The target is a PIN domain-containing protein from Dyadobacter.

Target sequence: MSMIYFDTDVLVNFFVEQSREKHELAGRIYENASKKGSVFMSFLVLQELSFVLAKLNMPMSEVRDNVNALALLKPYSYQTGEYYRAVNLAERVGFQHFNDCLHTAISERHCDELITFNKADFSKIQLHTNLKITLL

Starting nanobody, numbered sequentially along the chain: EVQLVESGGGVVQPGGSLRLSCAASGSISSFNKQAWYRQAPGKQRELVALILRSGLIVSADSVKGRFTISRVNAKDTVYLQMNSLRPEDTALYYCYMKETRGGREYEYWGQGTLVTVSS

Co-folded model of the target and the binder:
Amino acid sequence: MSMIYFDTDVLVNFFVEQSREKHELAGRIYENASKKGSVFMSFLVLQELSFVLAKLNMPMSEVRDNVNALALLKPYSYQTGEYYRAVNLAERVGFQHFNDCLHTAISERHCDELITFNKADFSKIQLHTNLKITLL
Amino acid sequence: EVQLVESGGGVVQPGGSLRLSCAASGSISSFNKQAWYRQAPGKQRELVALILRSGLIVSADSVKGRFTISRVNAKDTVYLQMNSLRPEDTALYYCYMKETRGGREYEYWGQGTLVTVSS
């Protein structure tokens, strides 16, 4: 079964319409992947999502409900090996990008593709991985 | 105060289908979450499926591919389409909805509708 890693910013655009085009695209991509059972969820993504939704002033109970619903997808907790892989990536692209390197390391091991709107950071990272990274 | 009334429960043979409805007494368009829960005799109540304001849907593993939650805001109604029913789906099915107003949470439960799957 093909698994897709949704970078946090794709889920943010799914839950919050910051850009109509990104919101509609995130919705279509997520819905299609969900029907196929292809959504890979990590606790790293949920951790970041909780922070970002709160910073976007989503009401506290709504933030909890959104992330707890995604937690029902049995999110993956990364392991030491993925951490050290992320350090290796960060040595090449900068530790300011560490969380994106960690998303990549998890995806390398468990997914066929990572999807993101963050072209700036992932353009750098994709030079150091064979993972398919789709820049939206 | 919003009141929820379930309907559509009944007795059905294995492999059959049922559609549960949950009608709300007020507008649900601003609610955060709607869900169906079920409780079989001697067991704890469990989530069957939920739908969030965003449209995100999550279903329990035991019903994936067989049950579909849906919402029609214009009718203030939530549905559960149950296909390929099995004896282990026998339970009292409860409608649940939640809204947040002024920083406070308001939870609403229906009285339940009984689904019996038996030969």

All structures and binding effects here are predicted by computation, and none has been measured in a laboratory.

Problem: What happens when the binder's CDR2 loop takes Leu50Met, Arg53Asn, Ser54Leu and Leu56Trp together?

Solution: The modelled interaction gets much weaker, with no reliable pose. In the starting design, Leu50 rests on target Ala69, Arg53 pairs with target Glu62, and Ser54 and Leu56 lie against target Phe14 and Phe15. Leu56 also reaches target Tyr30 and Leu70. Larger side chains may crowd this hydrophobic patch, but no single swap can be blamed. The start remains the working design.

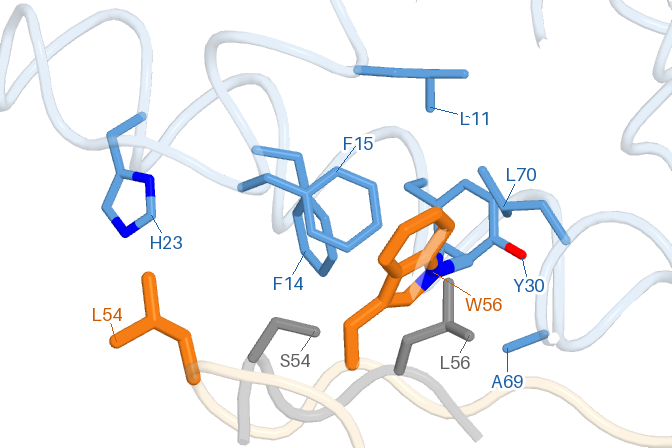
Leu56Trp and Ser54Leu near target Phe14, Phe15, Tyr30 and Leu70, with old side chains gray, new ones orange and target residues blue. Only one of the repeated predictions is pictured each time, with dashes for its possible hydrogen bonds; the text goes by what most predictions agree on, which may be fewer bonds.

Problem: How does Lys98Arg in CDR3 fare?

Solution: The modelled interaction gets stronger, and this becomes the working design. Like lysine, arginine forms a salt bridge with target Asp65 while sitting near the positive target Arg64. Binder Leu52 now packs against Asp65 and binder Ser54 hydrogen-bonds to target Asn66, although CDR3 loses contacts with target Ser61. Arginine's broader charged group may seat the loops better.

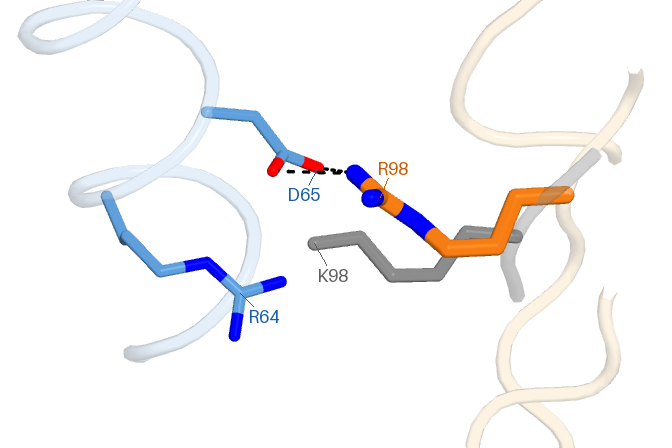
Lys98Arg beside target Arg64 and Asp65.

Problem: What do Leu50Ile, Leu52Lys, Arg53Ala and Ile57Val do to CDR2?

Solution: They make the modelled interaction far weaker, leaving no dependable pose. Leu50 and Leu52 had covered target Asp65, Asn66 and Ala69, Arg53 had paired with target Glu62, and Ile57 had grazed target Tyr30 and Ser34. Burying a lysine charge could be costly, though the swaps cannot be separated.

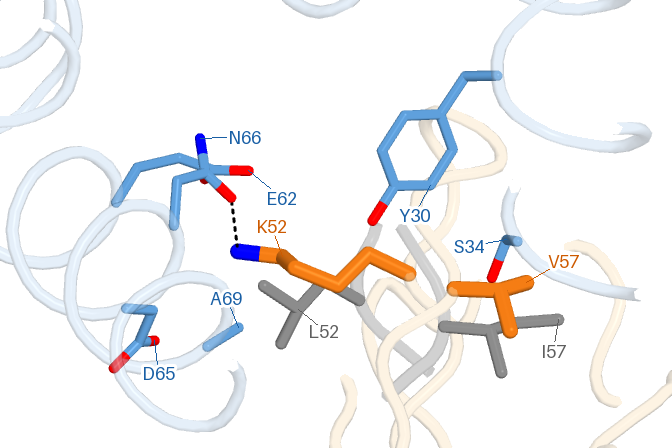
Leu52Lys and Ile57Val with target Tyr30, Ser34, Asp65, Asn66 and Ala69.

Problem: What about Ile57Ala alone, in CDR2?

Solution: The modelled interaction weakens, so the swap is dropped. Isoleucine only brushes target Tyr30 and Ser34, while alanine makes a backbone hydrogen bond to Tyr30. These contacts do not explain the decline.

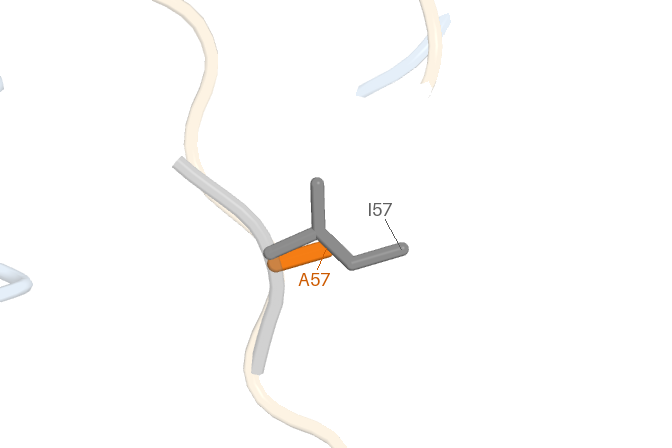
Ile57Ala, with no target residue close enough to be drawn.

Problem: How does CDR2 respond to Gly55Tyr?

Solution: The modelled interaction becomes much weaker, and no pose is convincing. Gly55 makes only glancing contact with target Phe14. Glycine permits backbone angles that other residues resist, so it may shape the loop that presents binder Ser54 and Leu56.

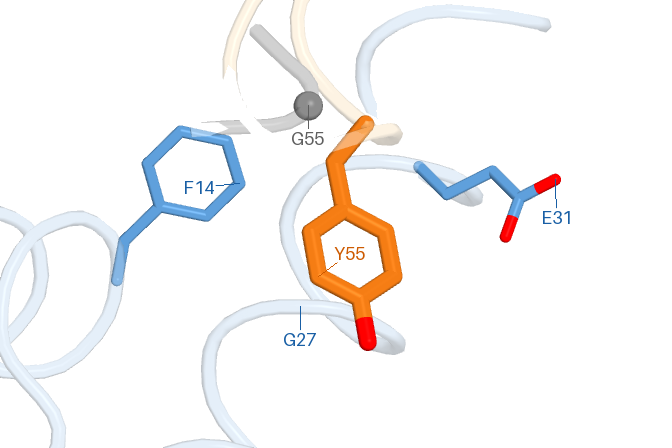
Gly55Tyr near target Phe14, Gly27 and Glu31.

Problem: What follows from Leu50Tyr, Arg53Ser, Ser54Gly and Leu56Asn in CDR2?

Solution: A much weaker modelled interaction follows, with the binder in a shifted pose. Tyr50 hydrogen-bonds to target Asn66 and the Asp65 backbone, Gly54 to target His23, and Asn56 to the target Phe14 backbone. However, Ser53 loses the salt bridge to target Glu62, and Asn56 gives up leucine's packing on target Phe15, Tyr30 and Leu70. The new polar bonds seem poor compensation.

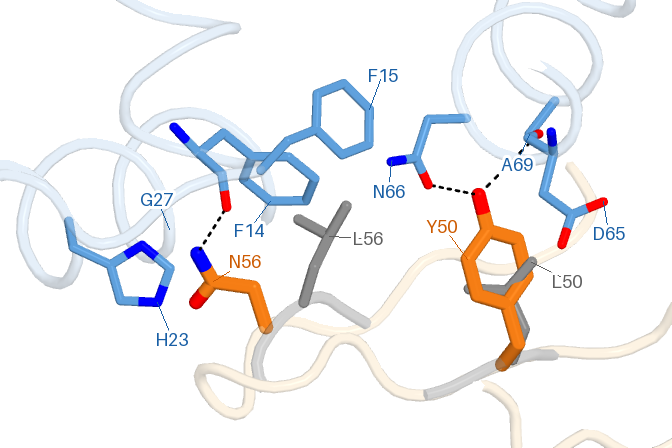
Leu56Asn and Leu50Tyr near target Phe14, Phe15, Asp65, Asn66 and Ala69, with the old binder laid onto the new pose.

Problem: What if Gly55Tyr comes with Thr100Ser in CDR3?

Solution: Again the modelled interaction is far weaker, without a trustworthy pose. Gly55 and Thr100 had only skimmed target Phe14 and Ser61, respectively. The tyrosine had this effect alone, so little can be learned about the serine.

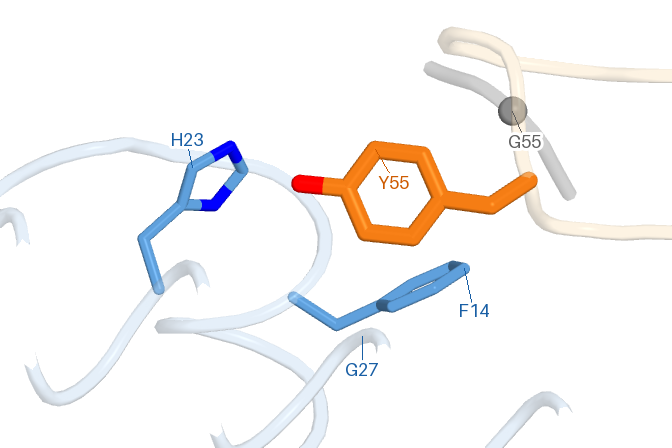
Gly55Tyr near target Phe14, His23 and Gly27.

Problem: What is the effect of Asn32Asp in CDR1 with Gly102Arg in CDR3?

Solution: The modelled interaction stays about the same, as does the working design. Asn32 lightly touches target Ser61, Glu62 and Asp65, and aspartate puts a like charge beside Asp65. Position 102 makes no lasting contact either way. New backbone hydrogen bonds from binder Ile57 to target Tyr30 and Ser34 may offset the repulsion.

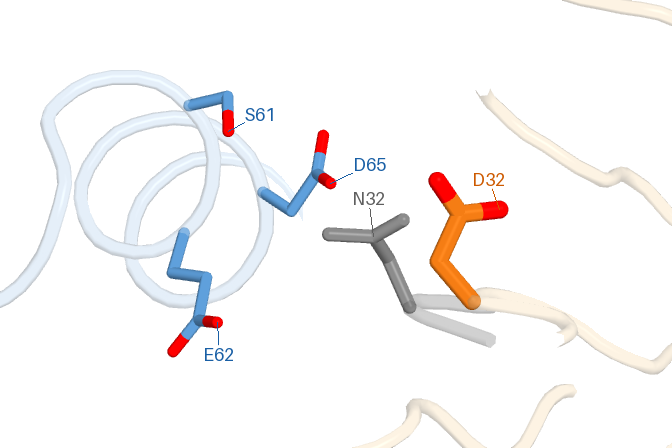
Asn32Asp beside target Ser61, Glu62 and Asp65.

Problem: How do Lys33Arg and Gln34Ser in CDR1 combine with Ile57Ala and, in CDR3, Arg104Asp?

Solution: They leave the modelled interaction essentially unchanged and are not kept. Arg33 newly packs against target Asp65, Ala57 grazes target Ser34, and binder positions 34 and 104 remain out of steady contact. Binder Leu50 gains target Leu72, while binder Ser54 loses its bond to target Asn66. Gains and losses appear to cancel.

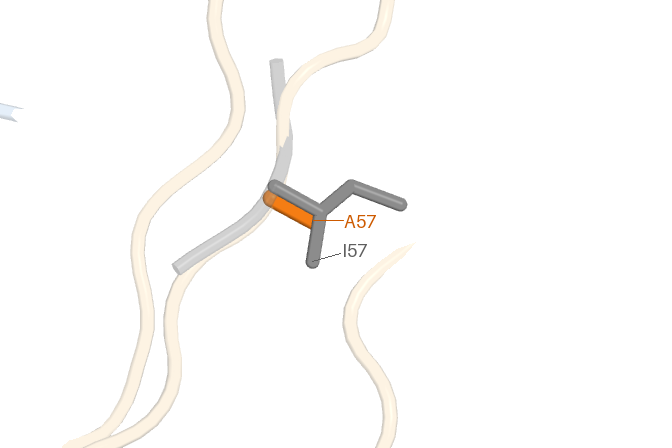
Ile57Ala, with no target residue near enough to show.

Problem: What happens when Gly55Tyr is paired with Ile57Ala?

Solution: The modelled interaction is weaker than in the working design. A pose does form, but neither new residue holds a steady contact, and the hydrogen bond from binder Ser54 to target Asn66 disappears. The tyrosine apparently disturbs the loop without adding any packing.

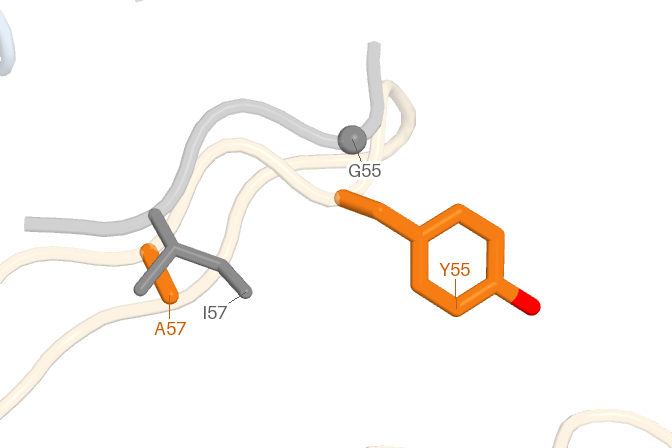
Ile57Ala and Gly55Tyr, with no target residue within drawing range.

Problem: What does Asn32Arg do in CDR1?

Solution: It weakens the modelled interaction and is set aside. Reaching further than asparagine, arginine hydrogen-bonds to target Ser61 and forms a salt bridge with target Glu62. Meanwhile, binder Arg53 loses its own bridge to Glu62, and binder Ser54 loses its bond to target Asn66. The two arginines may be competing for one partner.

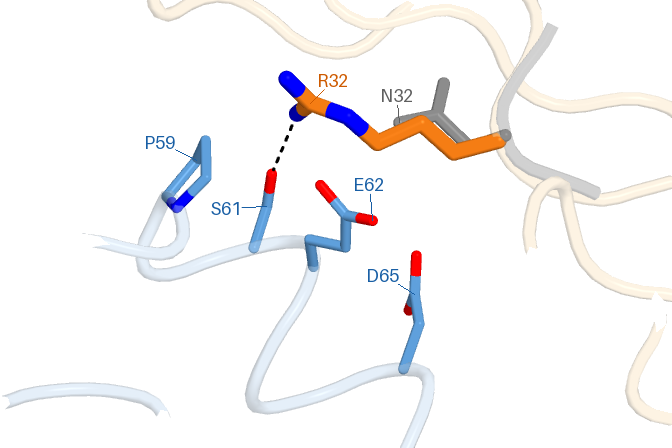
Asn32Arg beside target Ser61, Glu62 and Asp65.

Problem: How does the binder fare with Ser54Met and Arg98Asp?

Solution: Its modelled interaction gets weaker. Met54 packs against target Phe14 and Phe15 but gives up serine's hydrogen bond to target Asn66. Asp98 replaces the salt bridge to target Asp65 with a like charge, although binder Lys33 steps in to pair with Asp65. Either swap could contribute to the loss.

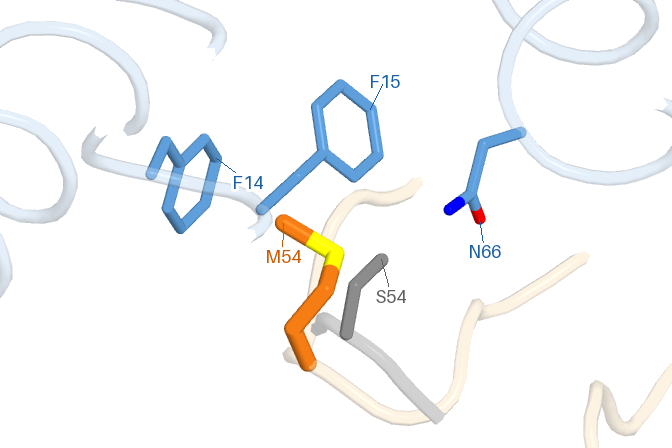
Ser54Met with target Phe14, Phe15 and Asn66.

Problem: What comes of Leu56Val on its own?

Solution: The result is a weaker modelled interaction. Valine still touches target Phe14 and Phe15 but no longer reaches target Tyr30 or Leu70. Hydrophobic character alone seems insufficient, and leucine's extra length probably fills the patch better.

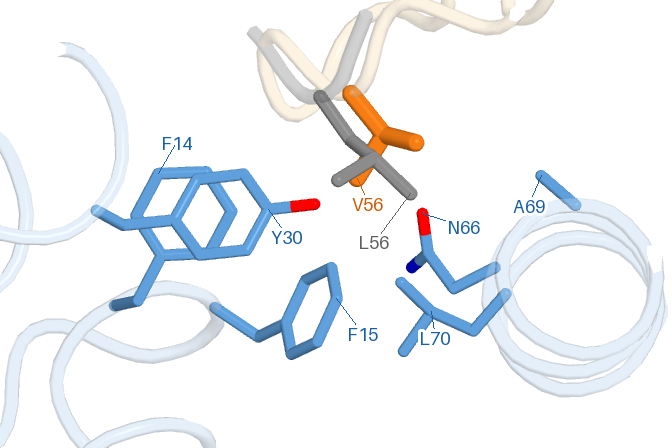
Leu56Val among target Phe14, Phe15, Tyr30 and Leu70.

Problem: What changes with Arg53Leu in CDR2 and Glu105Ile in CDR3?

Solution: The modelled interaction holds roughly level, and the working design stands. Arg53's salt bridge to target Glu62 is gone, as is Glu105's to target Arg64. Binder Leu56 gains packing on target Asn66, and the binder's Ile57 backbone bonds to target Tyr30. The bridges appear replaceable, perhaps because water competes for such charges.

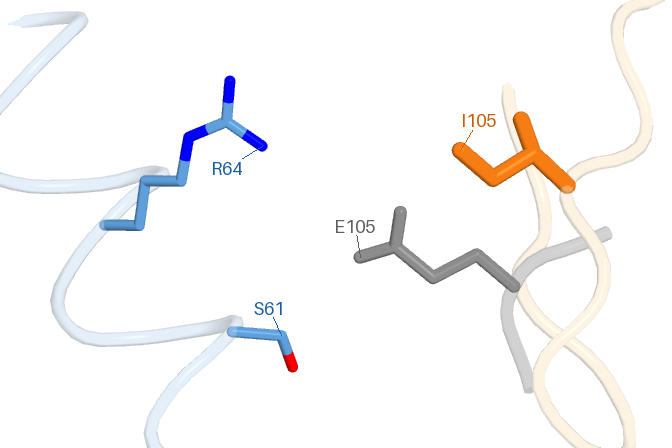
Glu105Ile near target Ser61 and Arg64.

Problem: What does Arg98Met do by itself?

Solution: The modelled interaction gets much weaker. Methionine is long but uncharged, so it loses the salt bridge to target Asp65 and finds no stable contact. Gains elsewhere, including binder Val58 against target Leu73, do not compensate. This suggests that a positive partner for Asp65 outweighs the cost of being near target Arg64.

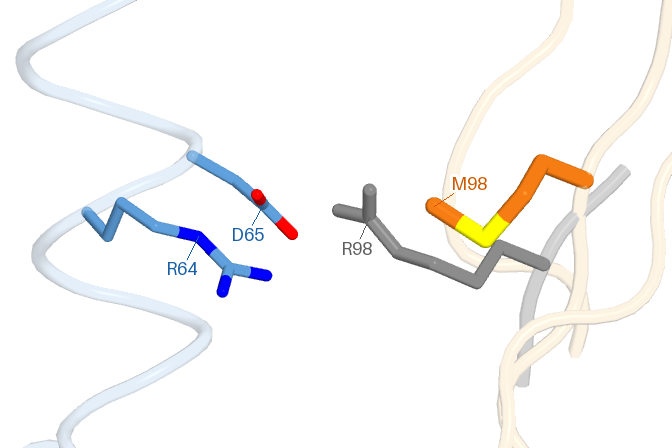
Arg98Met near target Arg64 and Asp65.

Problem: What is the combined effect of Lys33Glu, Leu52Val, Arg104Asp and Glu107Asp, spread over the three CDRs?

Solution: The modelled interaction strengthens, and all four enter the working design. Binder positions 33, 104 and 107 have no steady contact before or after, while Val52 sits more lightly than leucine on target Asp65 and Asn66. Binder Asn32 now hydrogen-bonds to Asp65, binder Leu50 packs against target Leu72, and the binder's Ile57 backbone bonds to target Tyr30. The smaller valine may let its neighbours settle closer, but its effect is not isolated.

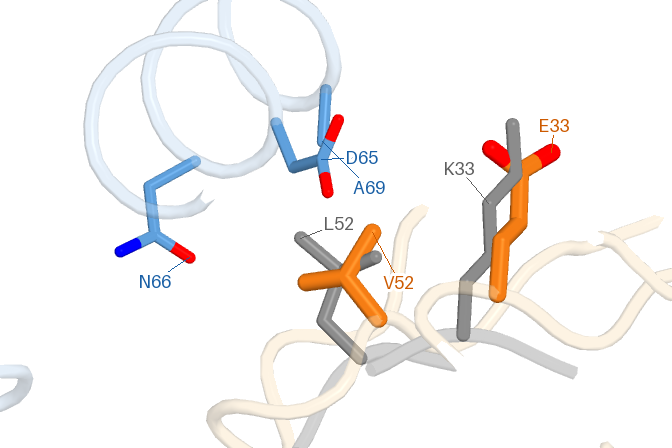
Leu52Val and Lys33Glu with target Asp65, Asn66 and Ala69.

Problem: On this background, how do Asn32Arg and Ile57Ala fare together?

Solution: The modelled interaction gets stronger, and both are carried forward. Arg32 replaces asparagine's hydrogen bond to target Asp65 with a salt bridge, despite lying near target Arg64. Binder Arg98 releases Asp65, and binder Glu105 releases Arg64. Ala57 keeps the backbone bond to target Tyr30, binder Val52 packs against target Asp65 and Ala69, and framework Leu47 reaches target Leu72. Each swap was unfavourable alone earlier, so their value seems to depend on each other or on the changed surroundings.

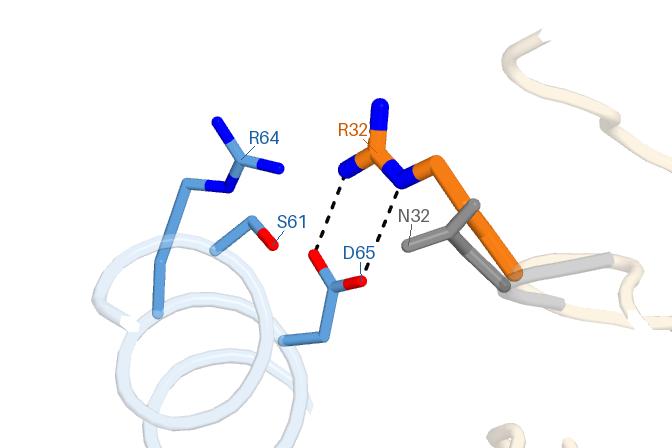
Asn32Arg beside target Ser61, Arg64 and Asp65.

Problem: What happens with Gly55Val?

Solution: The modelled interaction becomes far weaker, and no credible pose remains. Valine is smaller than tyrosine, yet it too is poorly tolerated at a position that merely brushes target Phe14. This supports the idea that the loop needs glycine's flexibility or minimal size.

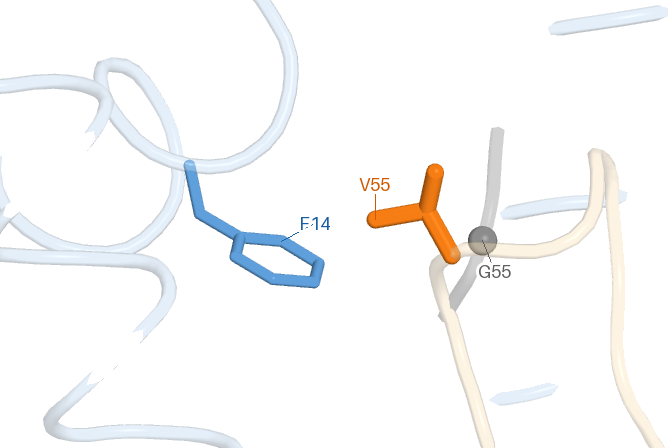
Gly55Val beside target Phe14.

The best design overall carries Asn32Arg, Lys33Glu, Leu52Val, Ile57Ala, Lys98Arg, Arg104Asp and Glu107Asp. Its modelled interaction is much stronger than the start's, and its interface is predicted with confidence.

Final sequence: EVQLVESGGGVVQPGGSLRLSCAASGSISSFREQAWYRQAPGKQRELVALIVRSGLAVSADSVKGRFTISRVNAKDTVYLQMNSLRPEDTALYYCYMRETRGGDEYDYWGQGTLVTVSS

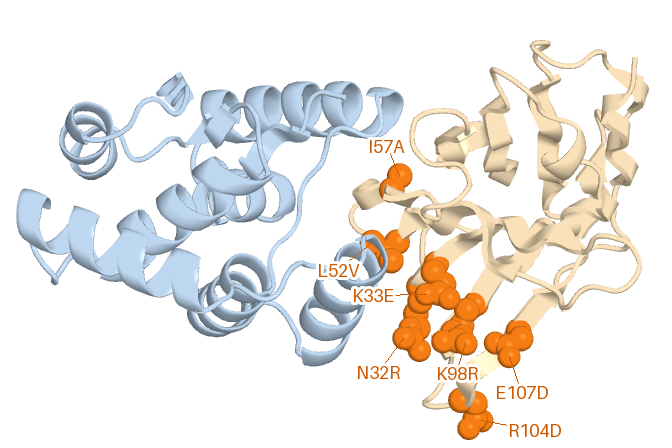
The whole final complex, with the target pale blue, the binder pale orange and side chains that differ from the start as orange spheres.

The predictions favor a binder that lays CDR2 across the target's hydrophobic helical surface. Binder position 56 suits leucine, which spans target Phe14, Phe15, Tyr30, Ala69 and Leu70. Aliphatic side chains at binder positions 47, 50, 52 and 58 together cover target Ala69, Leu72 and Leu73. Binder Ser54 provides a small polar partner for target Asn66, and position 57 bonds to target Tyr30 through its backbone, with the preferred side chain depending on context.

The models also favor a positive partner for target Asp65, supplied by arginine at binder position 98 or, in the best design, 32. Salt bridges to target Glu62 and Arg64 look more expendable. The changes to avoid are replacing binder Gly55, shortening binder Leu56, leaving target Asp65 without a positive partner, and rewriting much of CDR2 at once.